# Nanobody edits against protein-L-isoaspartate O-methyltransferase

The target is protein-L-isoaspartate O-methyltransferase from Methanocella arvoryzae.

Target sequence: MDRVPREEFVPEDVRPDAYYDTPLPIGHNQTISAPSMVAIMCQALDIREGNKVLEIGTGLGYHAAVMAVLAGASGVVYTVERIPELADMARSVLSRLGFDNVKVFLRDGTEGLPDFAPYDRISVAAAAPDVPQPLVDQLKDPGRLVIPVGRYFQQLMLVEKKGGQIITTDKGGVAFVPLLGKYGFKGY

Starting nanobody, numbered sequentially along the chain: QLQLQESGPGLVKPSETLSLTCTVSGGSSNVKYGVWGWIRQPPGKGLEWIGHIFAGGSTNYNPSLENRVTISVDTSKNQFSLKLSSVTAADTAVYYCARLPQYGVSDLEGAVRGQGTLVTVSS

Predicted structure:
Amino acid sequence: MDRVPREEFVPEDVRPDAYYDTPLPIGHNQTISAPSMVAIMCQALDIREGNKVLEIGTGLGYHAAVMAVLAGASGVVYTVERIPELADMARSVLSRLGFDNVKVFLRDGTEGLPDFAPYDRISVAAAAPDVPQPLVDQLKDPGRLVIPVGRYFQQLMLVEKKGGQIITTDKGGVAFVPLLGKYGFKGY
Amino acid sequence: QLQLQESGPGLVKPSETLSLTCTVSGGSSNVKYGVWGWIRQPPGKGLEWIGHIFAGGSTNYNPSLENRVTISVDTSKNQFSLKLSSVTAADTAVYYCARLPQYGVSDLEGAVRGQGTLVTVSS
Repeated sequence: MDRVPREEFVPEDVRPDAYYDTPLPIGHNQTISAPSMVAIMCQALDIREGNKVLEIGTGLGYHAAVMAVLAGASGVVYTVERIPELADMARSVLSRLGFDNVKVFLRDGTEGLPDFAPYDRISVAAAAPDVPQPLVDQLKDPGRLVIPVGRYFQQLMLVEKKGGQIITTDKGGVAFVPLLGKYGFKGY
Repeated sequence: QLQLQESGPGLVKPSETLSLTCTVSGGSSNVKYGVWGWIRQPPGKGLEWIGHIFAGGSTNYNPSLENRVTISVDTSKNQFSLKLSSVTAADTAVYYCARLPQYGVSDLEGAVRGQGTLVTVSS
């Protein structure tokens, strides 16, 4: 999605290189994923107009903004960030750029966001040791969830609910920062 | 054309720390962006991933090594490094530094790596 100005979602010293297809630093030991990685995850999720989307790991809000464009004006993206400074920066950028259908929450994302559950699509932008059960519980039927799983060797997993069944597909090897929290990793 | 070059001592005594540096040069070579990693190949064996470091400073380490390994970046010299503590003869290997793609990272054909440097752990 080229309609989201990626340079607005990176620190000032990174802006000249914002469109390089690589992870970039955003502070607090966090990164923004490569544009191609964001595209792969959005394709796996198959976001539709009007969808209610949950994102775990807001960062500065780039991926959330891309999903908000795909969900359209009738859709909504709820995004959860555990780091207060990043959540505040994301709210500021998203508001300034007019992404009014993106809602940022400061929480342990490994527990999901039950307040507005269930969700049509769930996207997790950090790697967990397993798929957190709260996220599966908060996923609609039918629904899709995409998440990197693993400590060192990580696989991007597509989890689908359909007709009461859970179907998990391995989408290939990936490199993501660790998801910290109750249903994630405890720390380094 | 991105180039990576390993440097460091070729001989390390048991119980000491193995320390290697990767110097990165050429196009698209800024170490503060992307994913940078270390791989090793013990004699007569396959490649073993040691770990990698992301832009922003976060690291993922091979669980079998994680208590002994540190990977870090020096942006002023455009270098990243490996420290592996408390080495034994089992740590003798050819060590490679690499730039890793975010997607396909478990596939070694997707990595750009250096020529490798042999490190022998011996008295």

All structures and effects on binding are computed predictions, untested by experiment.

## Round 1: S28V

Does binding get worse or better with S28V?

Result: Neither, by prediction. In the binder's CDR1, Ser28 has no lasting target contact, whereas valine rests against target Tyr20. Binder Arg99 also gains a hydrogen bond to target Thr22. These additions bring no clear benefit, so the starting design remains the template.

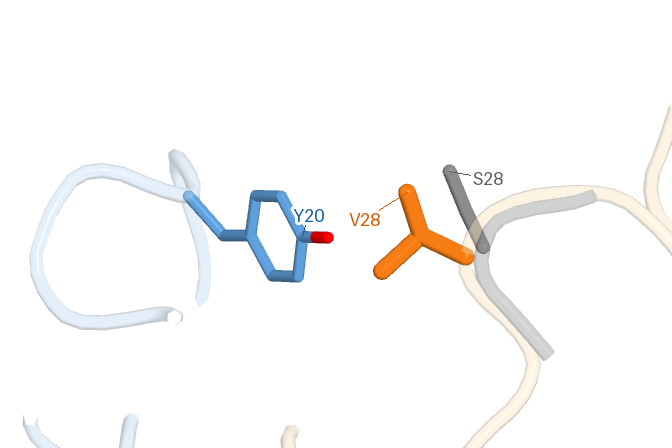
S28V beside target Tyr20, with the old side chain gray, the new one orange and the target blue. Only one of the repeated predictions is pictured each time, with dashes for its possible hydrogen bonds; the discussion ignores those that don't recur across predictions.

## Round 2: S106Y

Is S106Y positive, negative or null for affinity?

Result: Predicted to be strongly positive. In CDR3, Ser106 only grazes the target. Tyrosine lies against target Phe153 and Gly173 and hydrogen-bonds to the Gln154 backbone. Its long, hydroxyl-tipped ring probably spans a gap that serine cannot, though framework and CDR2 contacts also shift. S106Y joins the template.

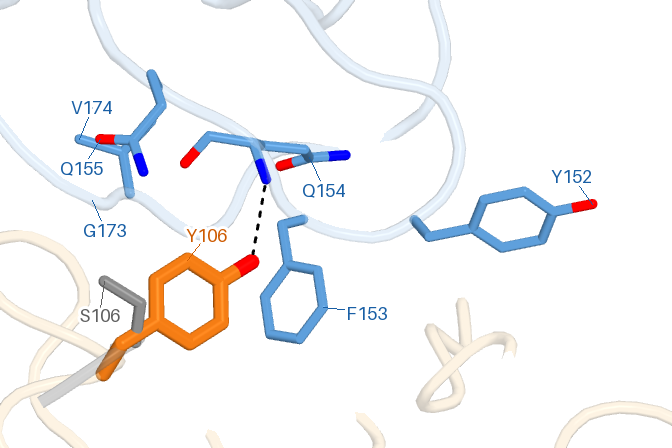
S106Y with target Phe153, Gln154 and Gly173.

## Round 3: Q102F and Y106F

What is the binding consequence of Q102F with Y106F?

Result: Greatly reduced predicted binding. Binder Gln102, in CDR3, hydrogen-bonds to target Ser33 and the backbones of Ala34 and Ala175. Phenylalanine lacks both its amide and the Tyr106 hydroxyl, but the variant cannot be placed reliably, leaving the cause uncertain. The template stays.

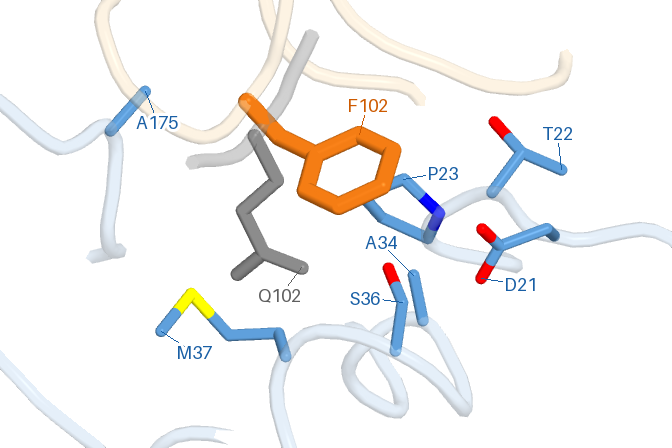
Q102F with target Pro23, Ala34, Met37 and Ala175.

## Round 4: A55S

How would you describe the impact of A55S on binding?

Result: Negligible in the model. Alanine and serine at this CDR2 position both just brush target Pro25 and Thr31, and the new hydroxyl finds no target partner. Binder Glu66 loses its contacts with target Tyr152 at no evident cost. Alanine is kept.

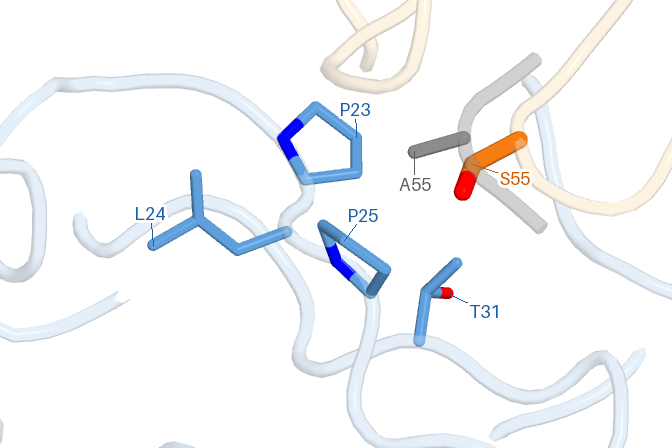
A55S near target Pro25 and Thr31.

## Round 5: Y106T

Does Y106T make binding worse or better?

Result: Much worse, as modeled. Threonine only skims target Gly173, losing tyrosine's packing against Phe153 and its bond to the Gln154 backbone. As with serine, a hydroxyl on a short side chain seems unable to reach. The template keeps Tyr106.

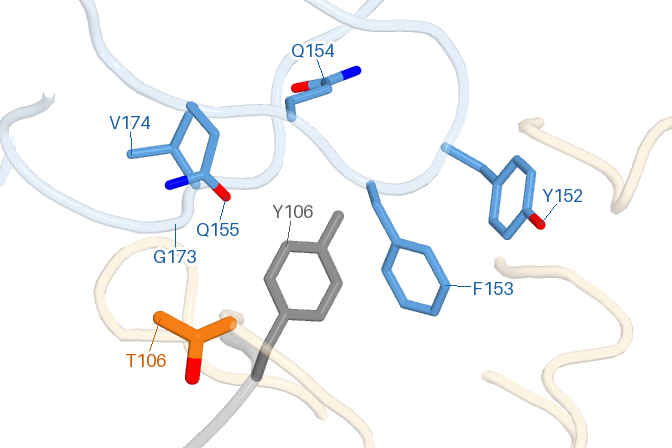
Y106T with target Phe153, Gln154 and Gly173.

## Round 6: G34D and F54P

Would you rate G34D with F54P as positive, negative or null for affinity?

Result: Strongly negative, by prediction. In CDR1, Asp34 adds contacts with target Thr22 but loses glycine's backbone bond to target Pro23. In CDR2, Pro54 gives up phenylalanine's packing against target Thr31, Ala175, Phe176 and Val177. Either loss could be responsible, and neither edit is kept.

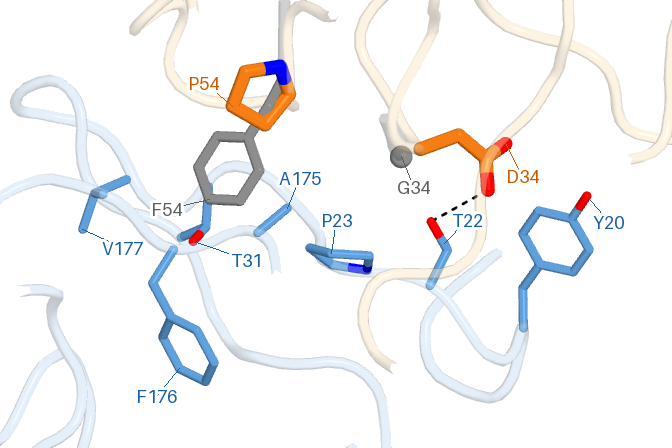
G34D and F54P with target Thr22, Pro23, Thr31 and Phe176.

## Round 7: Y33A and G57L

What do Y33A and G57L together mean for binding?

Result: Enhanced predicted binding. In CDR1, Tyr33 touches target Val14, Asp17, Leu24 and Pro25, hydrogen-bonding to Asp17; alanine retains only Leu24. In CDR2, Leu57 reaches target Asn29 and Gln30, where glycine has no stable contact. The new packing may outweigh the loss, but neither edit is tested alone. Both enter the template.

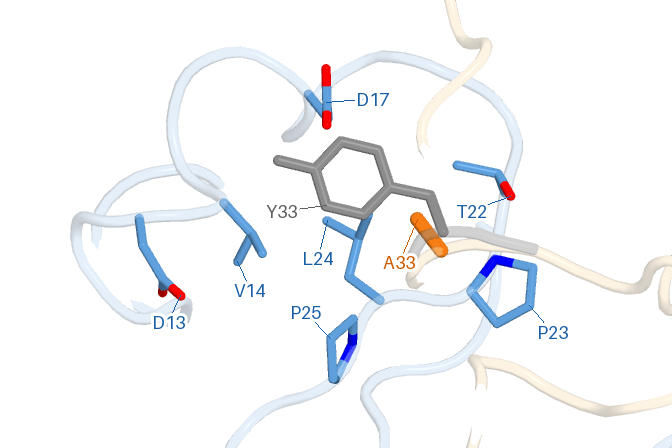
Y33A with target Val14, Asp17, Leu24 and Pro25.

## Round 8: Y103F

What impact does Y103F have on binding?

Result: A negligible one is expected. This CDR3 ring still sits against target Met37, Ile40 and Val174, and trades a hydrogen bond to the Lys171 backbone for packing against that residue. On this hydrophobic patch, the hydroxyl appears dispensable. The template keeps Tyr103.

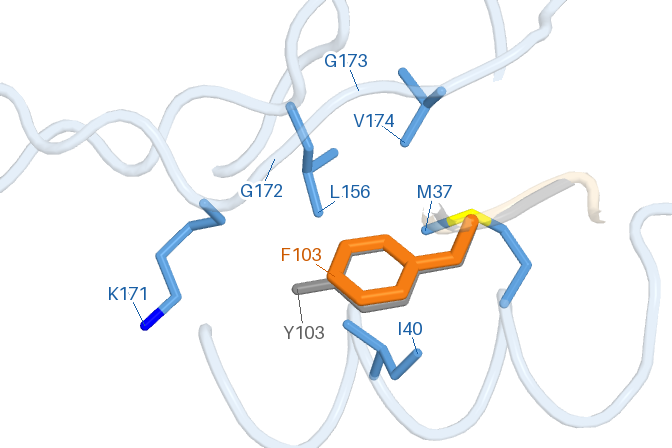
Y103F with target Met37, Ile40, Lys171 and Val174.

## Round 9: N60S and Q102S

Is binding worse or better with N60S and Q102S?

Result: Predicted to be much worse. In CDR2, Asn60 bonds to the backbones of target Arg151 and Tyr152; serine keeps only the latter. Binder Ser102 loses all of glutamine's hydrogen bonds and its close fit against target Pro23, Ser33 and Met37. That looks like the larger loss, although the edits are not separated. Neither is kept.

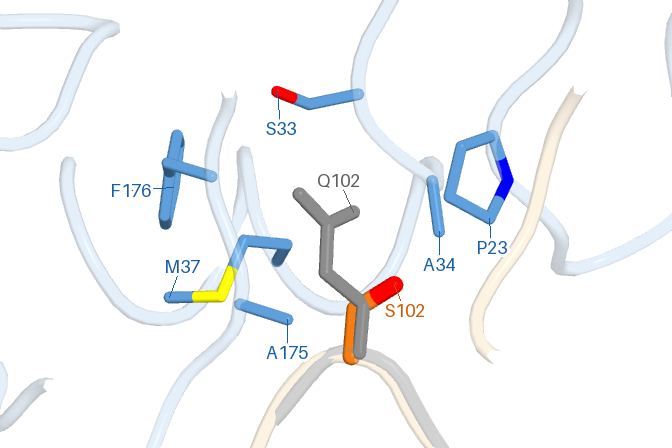
Q102S with target Ser33, Ala34, Met37 and Ala175.

## Round 10: Q102R

Is Q102R positive, negative or null for affinity?

Result: Strongly negative in the model. Arginine preserves the packing and the bond to target Ser33, and even reaches Phe176, but loses the backbone bonds to Ala34 and Ala175. The site apparently suits a neutral amide better than a longer, charged group. Gln102 stays in the template.

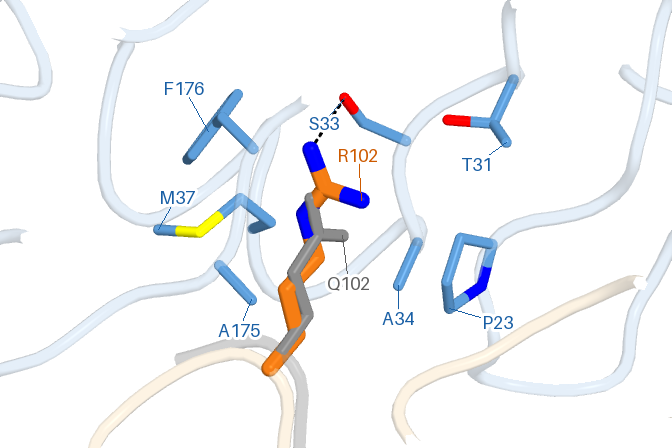
Q102R with target Ser33, Ala34, Ala175 and Phe176.

## Round 11: L57S and V105Q

How would you summarize the binding consequence of L57S with V105Q?

Result: Sharply reduced binding is predicted. Binder Ser57 loses leucine's contacts with target Asn29 and Gln30. In CDR3, Gln105 still lies against target Gly173 and Val174, but valine's backbone pairing with Gly173 gives way to a bond to the Val174 backbone. Either polar replacement could be costly, and the template is unchanged.

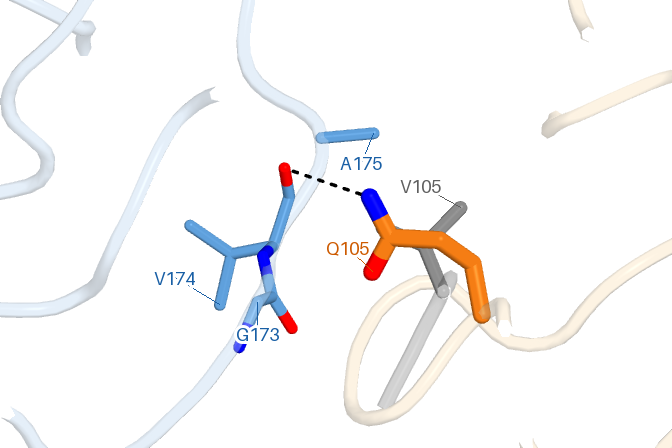
V105Q with target Gly173, Val174 and Ala175.

## Round 12: L57Y

How would you describe the effect of L57Y on binding?

Result: Negligible, by prediction. Tyrosine keeps the contact with target Asn29, bonds to its backbone and reaches Val177, while giving up Gln30. The position seems to accept bulky side chains of different shapes. The template retains Leu57.

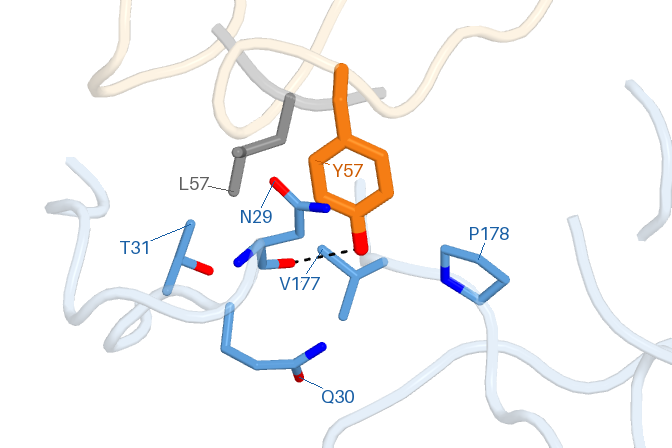
L57Y with target Asn29, Gln30 and Val177.

## Round 13: F54I and Q102G

Does binding get worse or better with F54I and Q102G?

Result: Worse, as modeled. Binder Ile54 holds target Ala175 and Phe176 but loses Pro23, Thr31 and Val177. Binder Gly102, lacking a side chain, forfeits glutamine's packing and hydrogen bonds. This fits the other replacements at 102, though isoleucine may contribute. Neither edit is kept.

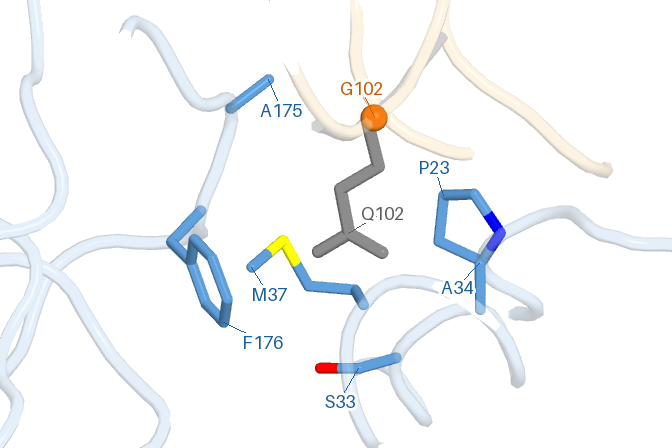
Q102G with target Ser33, Ala34, Met37 and Ala175.

## Round 14: L57E and V105P

Would you rate L57E with V105P as positive, negative or null for affinity?

Result: Predicted to be negative. Binder Glu57 replaces leucine's packing with a hydrogen bond to target Asn29. Binder Pro105 still rests on target Gly173 and Val174 but loses the backbone bond to Gly173, plausibly because proline has no amide hydrogen. Either edit may matter, and the template stays.

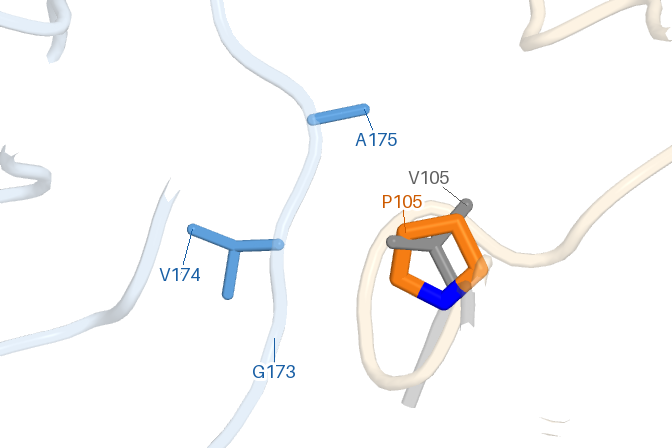
V105P with target Gly173, Val174 and Ala175.

## Round 15: F54L

What is the binding consequence of F54L?

Result: Enhanced binding in the model. Leucine keeps phenylalanine's contacts with target Pro23, Thr31, Phe176 and Val177, dropping Ala175. Binder Ser58 now meets target Val177, and binder Tyr103 leans on target Lys171. A smaller hydrophobic side chain may let CDR2 settle better, though the contacts alone do not establish this. F54L joins the template.

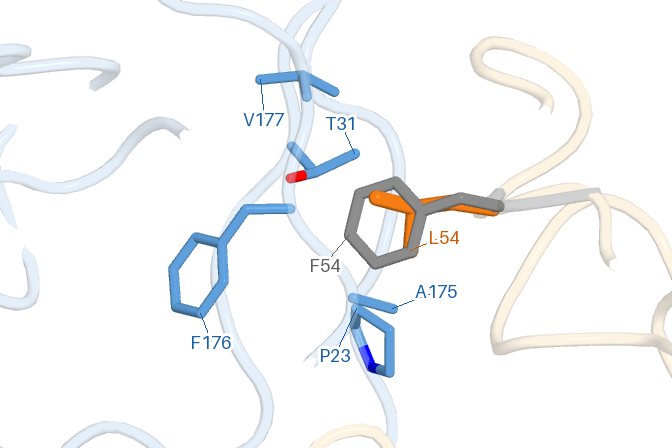
F54L with target Pro23, Thr31, Phe176 and Val177.

## Round 16: Y61F

What impact does Y61F have on binding?

Result: Predicted to be negligible. Either ring at this CDR2 position scarcely reaches target Tyr152, so the hydroxyl probably contributes little. Binder Ser58 loses its contact with target Val177 without apparent penalty. The template keeps Tyr61.

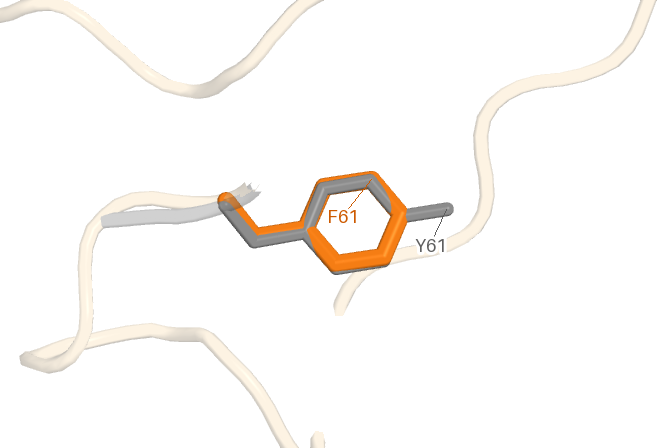
Y61F, with no target residue near enough to draw.

## What this target wants from a binder

The best design carries Y33A, F54L, G57L and S106Y, and is predicted to bind far better than the start, with a confidently modeled interface.

Final sequence: QLQLQESGPGLVKPSETLSLTCTVSGGSSNVKAGVWGWIRQPPGKGLEWIGHILAGLSTNYNPSLENRVTISVDTSKNQFSLKLSSVTAADTAVYYCARLPQYGVYDLEGAVRGQGTLVTVSS

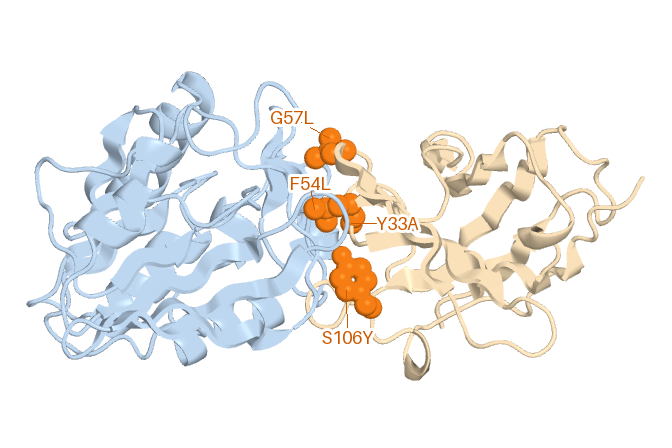
The final complex, with the target pale blue, the binder pale orange and side chains that differ from the start as orange spheres.

The predictions favor an interface anchored by the binder's CDR3. They call for glutamine at 102, bonding to target Ser33 and the Ala34 and Ala175 backbones, and tyrosine at 106, reaching target Phe153 and Gln154. Either tyrosine or phenylalanine at 103 covers target Met37, Ile40 and Val174, while binder Gly104 and Val105 pair with the backbone of target Gly173.

In CDR2, the models favor leucine at 54 and leucine or tyrosine at 57. Alanine serves at binder position 33 alongside Leu57, and the edits at 28, 55 and 61 make little difference.

The predictions argue against replacing binder Gln102 or shortening Tyr106 to serine or threonine. They also disfavor binder Asp34, proline or isoleucine at 54, serine or glutamate at 57, Ser60, and glutamine or proline at 105, though less certainly, because each appears only in a paired edit.